A glutamate on a helix near the target's C-terminus marks this site, which also takes in the N-terminal tail and a loop bearing a tyrosine. The target is a response regulator receiver domain-containing protein from Alphaproteobacteria, and the binder is a nanobody. All structures and binding effects here are computed, not measured.

Target sequence: MTDQPLITIVDDDAGIRSSLDGLVRSLGYRVALFDSAEGFLESQAASECDCVVSDVQMPGGMTGIELISALKATGRTVPIILISAFTGQDARAEAQKAGAYCALRKPFDGEDLVTCIERALTD

Starting nanobody: QLQLVESGGGLVQAGGSMRLSCAASRNIINYAVGWHRQAPGKQRELVAKIGRNFTVYADSVKGRFTISRDNTKNTVYLQMNSLKVEDTAVYYCAAHDTDTGESYWGQGTQVTVSS

Here is the predicted structure of the unmutated complex.
């Protein structure tokens, strides 16, 4: 039984980070924000979080798909939700093959993210 | 389709205790179920939430309120201790189906804490 789950948000876009921070906090969860996958992986949140929400493309750095592999290498099994700007089924199939718990295509309804997060926390 | 019925509200003196119940019309094991409250002139706020493997409490109630679940009765409880006048509000039960994304709300129960 997890008390006060911690959700990590990894996205290089400050506006998206702010919007997701507000949404996830409105659900009662703790939030940790990062503008890069590398910053997240070096943080205490990487060992403590209960769910990760990450953008796929983060220019100049590690992608969200690469983040899944990097987290596996640390021995942690934490659900990762990927957000992609690509349309169509190919982006979701790639995310699922990489081990994403859930994949959301931008633009997405906030309710779809809420459902992904709460399902991930319930498993 | 899911119906939620709150009960247990009423009038209580500050420092007292009260237990709210949220009875669901069917099994809620795969739902995230929470209590929200709305005081007059204020926005509705989350009080506590329970999922299969997690709990959440608002900072204002942590240590005083306890959320619990009895899946054999399809019921979620909110035990409220050390009540304050600031806890006065209509309390709503809400359930979010983690499989479908659908949300359901009860009609609310009034809790009034007098000094």
């Amino acid at each position: 039984m997890t008390d006060q789950p911690l959700i990590t948000i990894v996205d290089d876009d400050a506006g998206i980070r702010s919007s997701l921070d507000g949404l996830v906090r409105s659900l009662g969860y703790r939030v940790a924000l990062f503008d890069s996958a590398e910053g997240f992986l070096e943080s205490q949140a990487a060992s403590e979080c209960d769910c990760v929400v990450s953008d796929v493309q983060m220019p100049g750095g590690m992608t969200g798909i690469e983040l899944i592999s990097a987290l596996k290498a640390t021995g942690r099994t934490v659900p990762i939700i990927l957000i992609s700007a690509f349309t169509g089924q190919d982006a979701r199939a790639e995310a699922q093959k990489a081990g994403a718990y859930c994949a959301l295509r931008k633009p997405f309804d906030g309710e779809d993210l809420v459902t992904c997060i709460e399902r991930a926390l319930t498993d | 389709q899911l119906q939620l019925v709150e009960s247990g509200g009423g009038l209580v003196q500050a420092g007292g205790s009260m237990r709210l119940s949220c009875a669901a019309s069917r099994n809620i094991i795969n739902y995230a179920v929470g209590w929200h409250r709305q005081a007059p002139g204020k926005q509705r706020e989350l009080v506590a939430k329970i999922g299969r493997n997690f709990t959440v409490y608002a900072d204002s109630v942590k240590g005083r309120f306890t959320i619990s679940r009895d899946n054999t009765k399809n019921t979620v409880y909110l035990q409220m201790n050390s009540l304050k006048v600031e806890d006065t509000a209509v309390y709503y039960c809400a359930a979010h189906d983690t499989d479908t994304g659908e949300s359901y709300w009860g009609q609310g129960t009034q809790v009034t804490v007098s000094s």

Numbering runs sequentially along each chain, without an antibody scheme. The glutamate, Glu118, meets the binder's Lys49 from CDR2 and His96 and Thr98 from CDR3. CDR2 also pairs its backbone with the target's tail. Each step makes one substitution in the baseline, the best design so far.

## Step 1: F54G

Were the binder to take on F54G, the predicted result would be a large loss of binding. Phe54, in CDR2, nestles among the target's Thr2, Pro5, Tyr29 and Leu121, whereas the glycine variant has no reliable pose. Removing the ring probably empties this largely nonpolar pocket and loosens the loop.

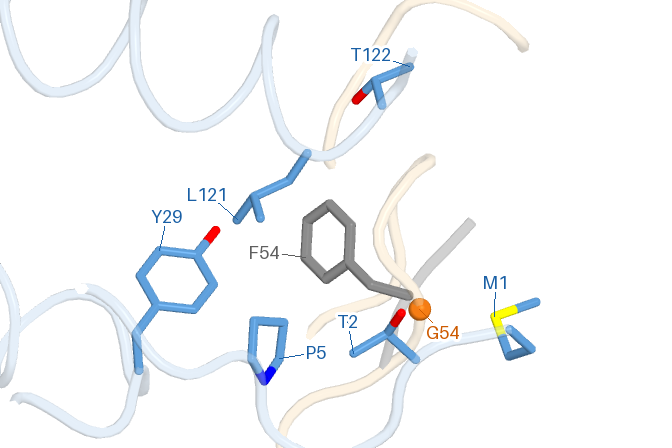
F54G on the earlier pose, with the old side chain gray, the new residue orange and target residues, including Pro5, Tyr29 and Leu121, blue. These views use one predicted model apiece and draw its polar contacts as dashes; the text follows the consensus of the predictions, so the two can differ.

## Step 2: K49L

Carrying K49L, the binder is expected to bind far less readily. Lys49 forms a salt bridge with target Glu118 and a hydrogen bond to the backbone of target Leu27. Leucine can make neither, which may be why no convincing complex emerges.

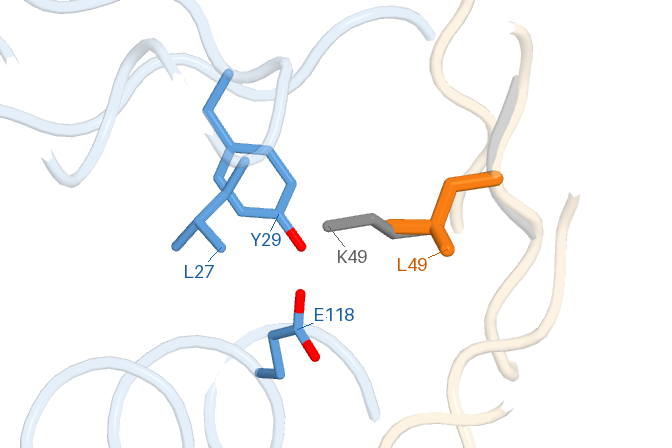
K49L on the earlier pose, beside target Leu27, Tyr29 and Glu118.

## Step 3: V56I

Following V56I, modelled binding is sharply reduced. Val56, in CDR2, rests against the target's Gly28 and Tyr29, but the isoleucine variant cannot be placed with confidence. Only one methylene is added, suggesting a close fit with no spare room.

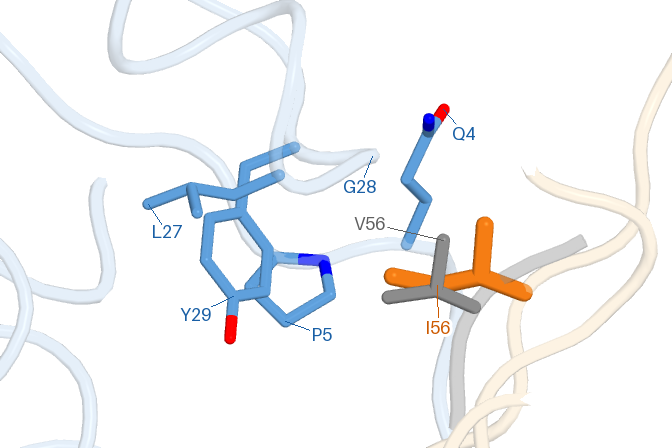
V56I beside target Gln4, Gly28 and Tyr29.

## Step 4: V56E

With V56E, the expected result is much weaker binding. Valine's packing against target Gly28 and Tyr29 gives way to an uncertain pose. Glutamate is longer and charged, so it probably adds the cost of shedding water to a poor fit.

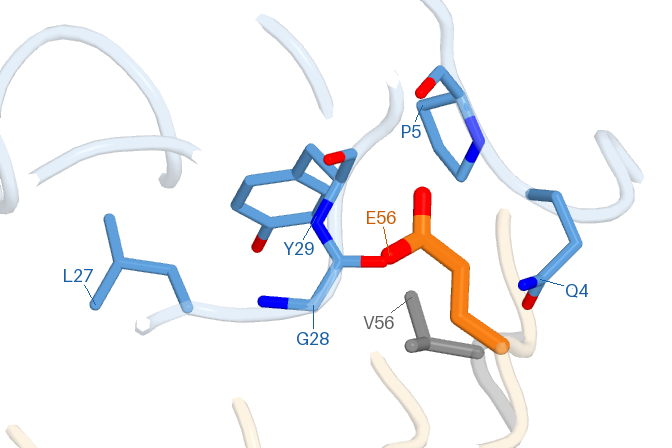
V56E on the earlier pose, near target Gly28 and Tyr29.

## Step 5: F54Y

Given F54Y, the binder is predicted to bind far less readily. The model no longer settles on a pose. Tyrosine adds only a hydroxyl, but the pocket lined by target Pro5, Tyr29 and Leu121 may offer it neither space nor a partner.

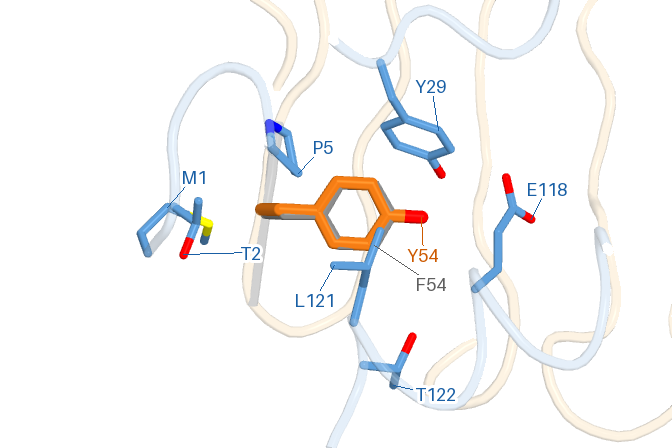
F54Y on the earlier pose, among target Pro5, Tyr29 and Leu121.

## Step 6: N53K

Following N53K, predicted binding is enhanced, and the substitution enters the baseline. In CDR2, Lys53 keeps asparagine's hydrogen bonds to the backbone of target Thr2 and Asp123, gives up the one to Thr122 and now leans against Asp123. A positive charge plausibly suits this acidic C-terminus.

Elsewhere, binder Arg52 picks up a bond to the Thr122 backbone, and binder Lys49 gains one to target Tyr29. Framework Lys62 trades its salt bridge with target Asp3 for packing against Gln4.

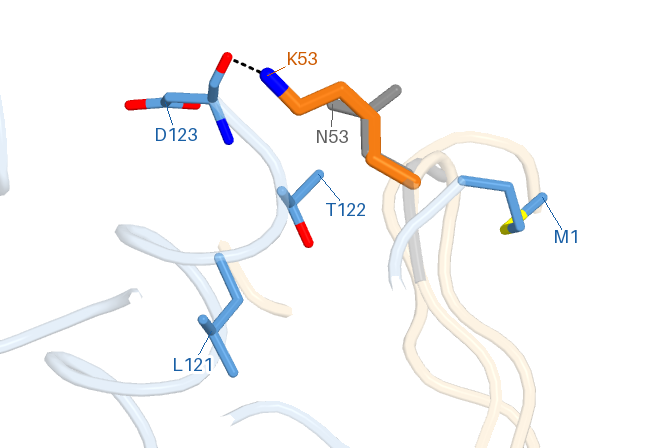
N53K beside target Thr122 and Asp123.

## Step 7: T98E

Were the binder to adopt T98E, computed binding would fall steeply. Thr98 lies against the target's Glu118 and Arg119. With glutamate there, the binder sits differently and the residue finds no lasting partner. Repulsion from Glu118 is a likely cause.

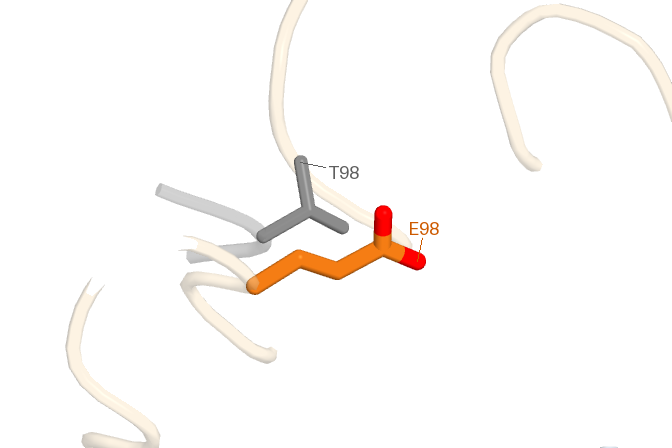
T98E with the two designs superimposed and no target residue drawn.

## Step 8: F54W

Bearing F54W, the binder is modelled as binding much less readily. Tryptophan still touches target Thr2, Pro5, Tyr29 and Leu121. However, binder Lys49 loses its hydrogen bond to Tyr29, and binder Tyr57 and Lys62 lose their contacts with target Gln4. The larger ring seems to fit only at the expense of the surrounding interface.

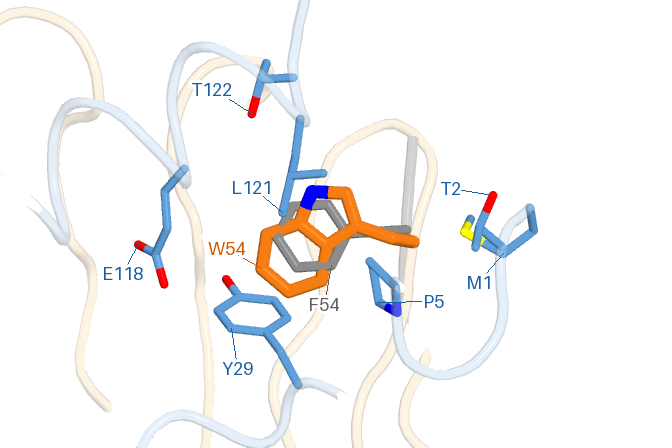
F54W among target Thr2, Pro5, Tyr29 and Leu121.

## Step 9: G101H

After G101H, predicted binding is greatly reduced. Gly101, in CDR3, only grazes target Thr115, yet the histidine variant has no dependable pose. Glycine may matter for its small size, or for backbone angles that other residues adopt poorly.

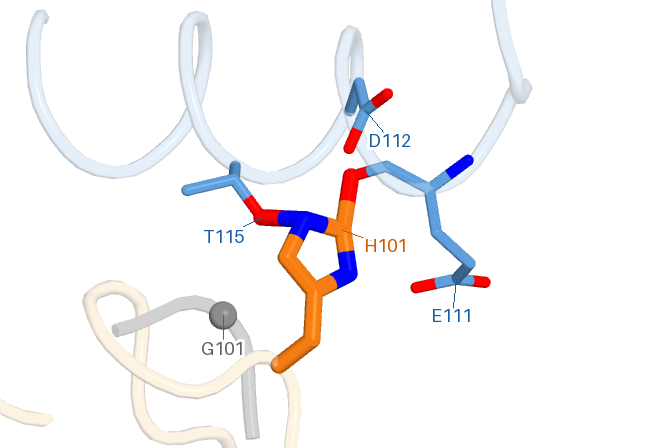
G101H near target Glu111, Asp112 and Thr115.

## Step 10: K53F

Introducing K53F would bring a large predicted loss of binding. Lys53 hydrogen-bonds to target Thr2 and Asp123, while the phenylalanine variant cannot be placed reliably. Asparagine and lysine both serve here, so the target's charged chain end appears to favor a polar neighbor.

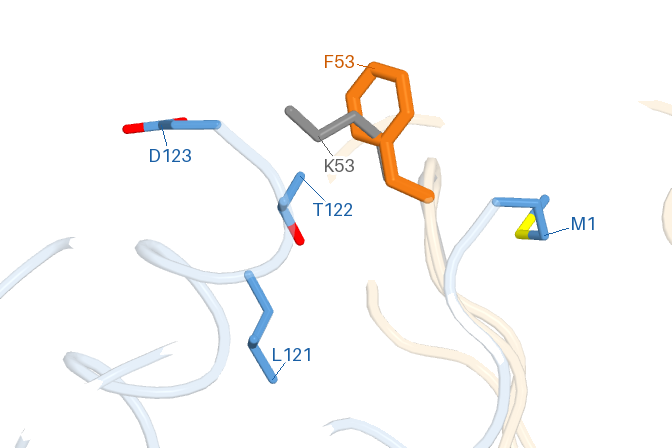
K53F on the earlier pose, beside target Thr122 and Asp123.

## Step 11: D99Q

With D99Q, the binder is expected to bind more readily, and the substitution joins N53K in the baseline. Asp99, in CDR3, merely brushes target Arg119, and glutamine brushes both Arg119 and Asp123. Such faint contacts do not explain the gain, though removing a negative charge near Asp123 may help.

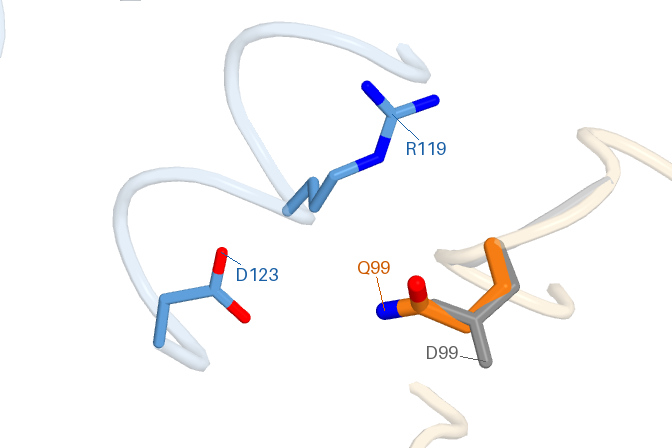
D99Q near target Arg119 and Asp123.

## Step 12: T98V

Following T98V, computed binding is essentially unaltered, so the baseline keeps threonine. Valine preserves the packing against target Glu118 and Arg119 and the backbone hydrogen bond to Arg119, and also reaches Thr122. The small branched shape apparently matters more than the hydroxyl.

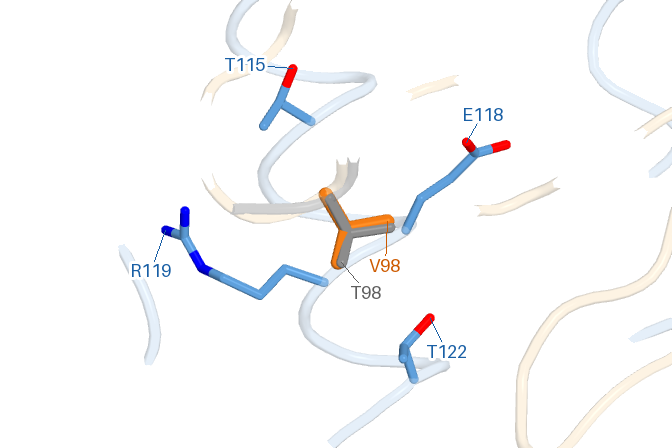
T98V beside target Glu118, Arg119 and Thr122.

## Step 13: G101E

Were the binder to take on G101E, modelled binding would be far weaker. Gly101 makes glancing contact with target Glu111 and Thr115, and glutamate leaves the pose unresolved. Repulsion from Glu111 could contribute, but histidine also fares badly, pointing to a need for glycine itself.

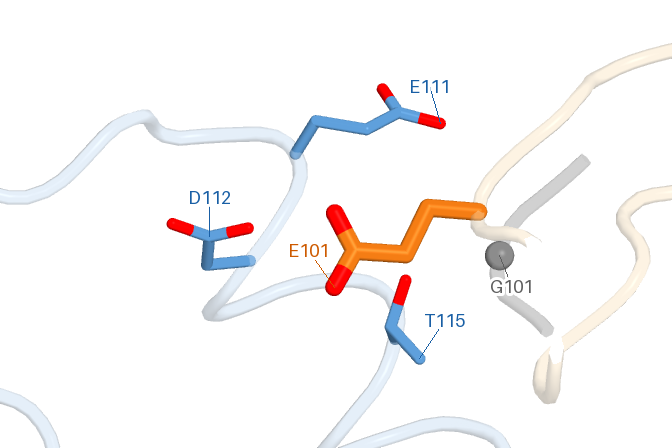
G101E near target Glu111, Asp112 and Thr115.

## Step 14: H96L

Carrying H96L, the binder is predicted to bind much less readily. His96 sits against the target's Val114, Thr115 and Glu118 and hydrogen-bonds to the last two. Leucine retains only packing against Glu118, and binder Thr55 loses a hydrogen bond to target Asp3. This helix face seems to need polar partners as well as bulk.

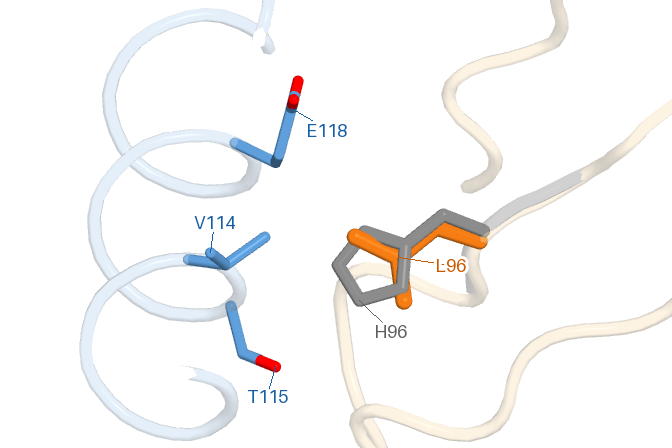
H96L beside target Val114, Thr115 and Glu118.

## Step 15: K49M

After K49M, expected binding is severely reduced. Lysine's bonds to target Leu27, Tyr29 and Glu118 vanish, and the binder shifts to a pose where methionine just skims target Glu38 and Met62. Methionine approximates lysine's shape, so this result, like K49L, suggests that the charged amine is what counts.

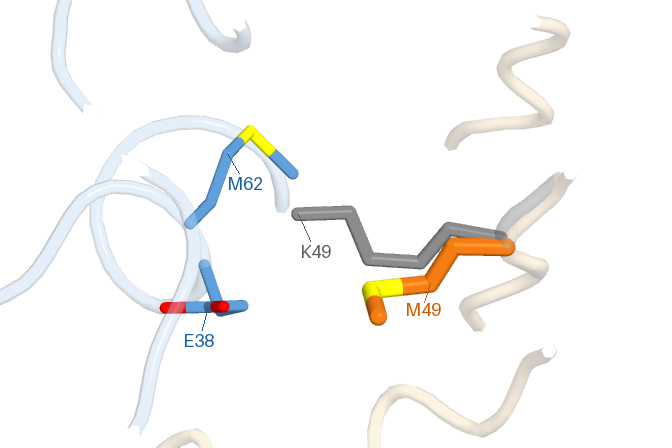
K49M with the two designs superimposed, near target Glu38 and Met62.

## Step 16: T55V

With T55V, the predicted result is little change in binding, and the baseline stands. Either CDR2 residue contacts target Met1 and pairs its backbone with Thr2 and Gln4. Valine replaces the hydrogen bond to target Asp3 with packing, which suggests that the hydroxyl is dispensable while the backbone pairing holds.

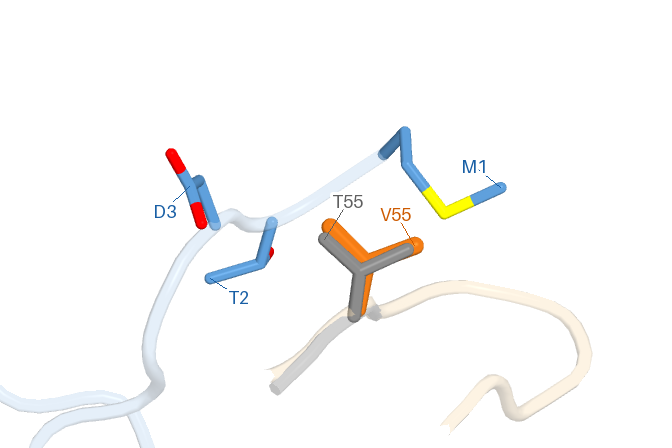
T55V beside target Met1, Thr2 and Asp3.

## Step 17: A32V

Given A32V, the binder is modelled as binding more readily, and this becomes the baseline. Ala32, in CDR1, scarcely reaches target Glu118, whereas valine presses against it, probably filling a gap. Binder Val56 also gains contact with target Gln4, although binder Lys53 loses its packing against target Asp123 and binder Thr55 its bond to target Asp3.

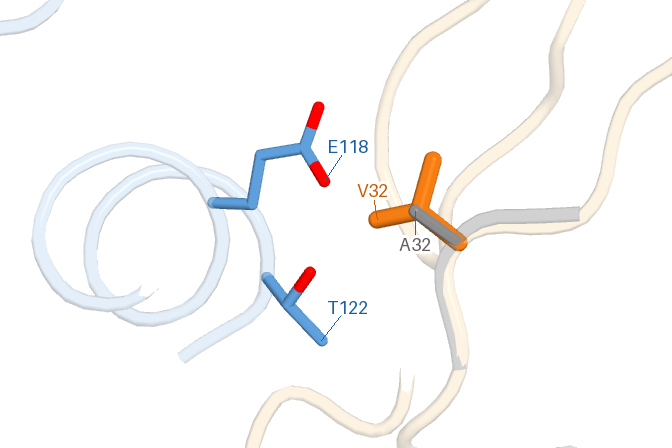
A32V beside target Glu118 and Thr122.

## What the target wants

The best design combines A32V, N53K and D99Q. It has a confidently modelled interface and is predicted to bind far better than the starting nanobody.

Final sequence: QLQLVESGGGLVQAGGSMRLSCAASRNIINYVVGWHRQAPGKQRELVAKIGRKFTVYADSVKGRFTISRDNTKNTVYLQMNSLKVEDTAVYYCAAHDTQTGESYWGQGTQVTVSS

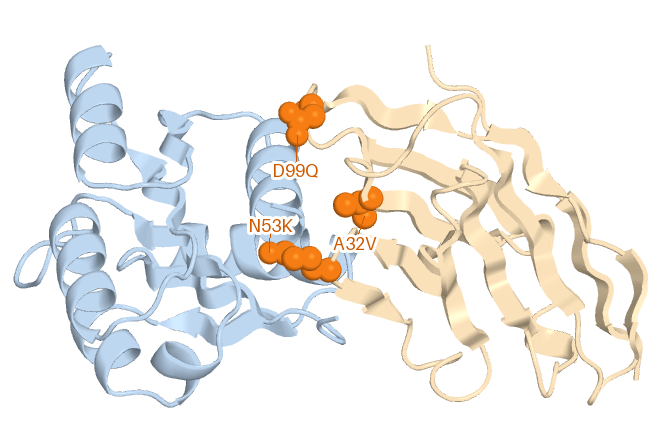
The whole final complex, with the target pale blue, the binder pale orange and the side chains of Val32, Lys53 and Gln99 as orange spheres.

The predictions favor a binder that surrounds target Glu118 with a charged lysine at position 49, a hydrogen-bonding histidine at 96, valine at 32 and a small branched residue at 98. In CDR2 they favor an exact fit, with phenylalanine at 54 and valine at 56, while the backbone of residues 53, 55 and 57 holds the target's tail. Threonine and valine serve about equally at 55 and 98. Near the target's acidic C-terminus, lysine is preferred at binder position 53 and glutamine at 99.

The predictions disfavor nonpolar replacements at 49, 53 and 96, acidic residues at 56, 98 and 99, extra bulk at 54 or 56, and loss of the ring at 54. They also favor keeping the binder's Gly101, a reminder that a residue with hardly any contact can still be hard to replace.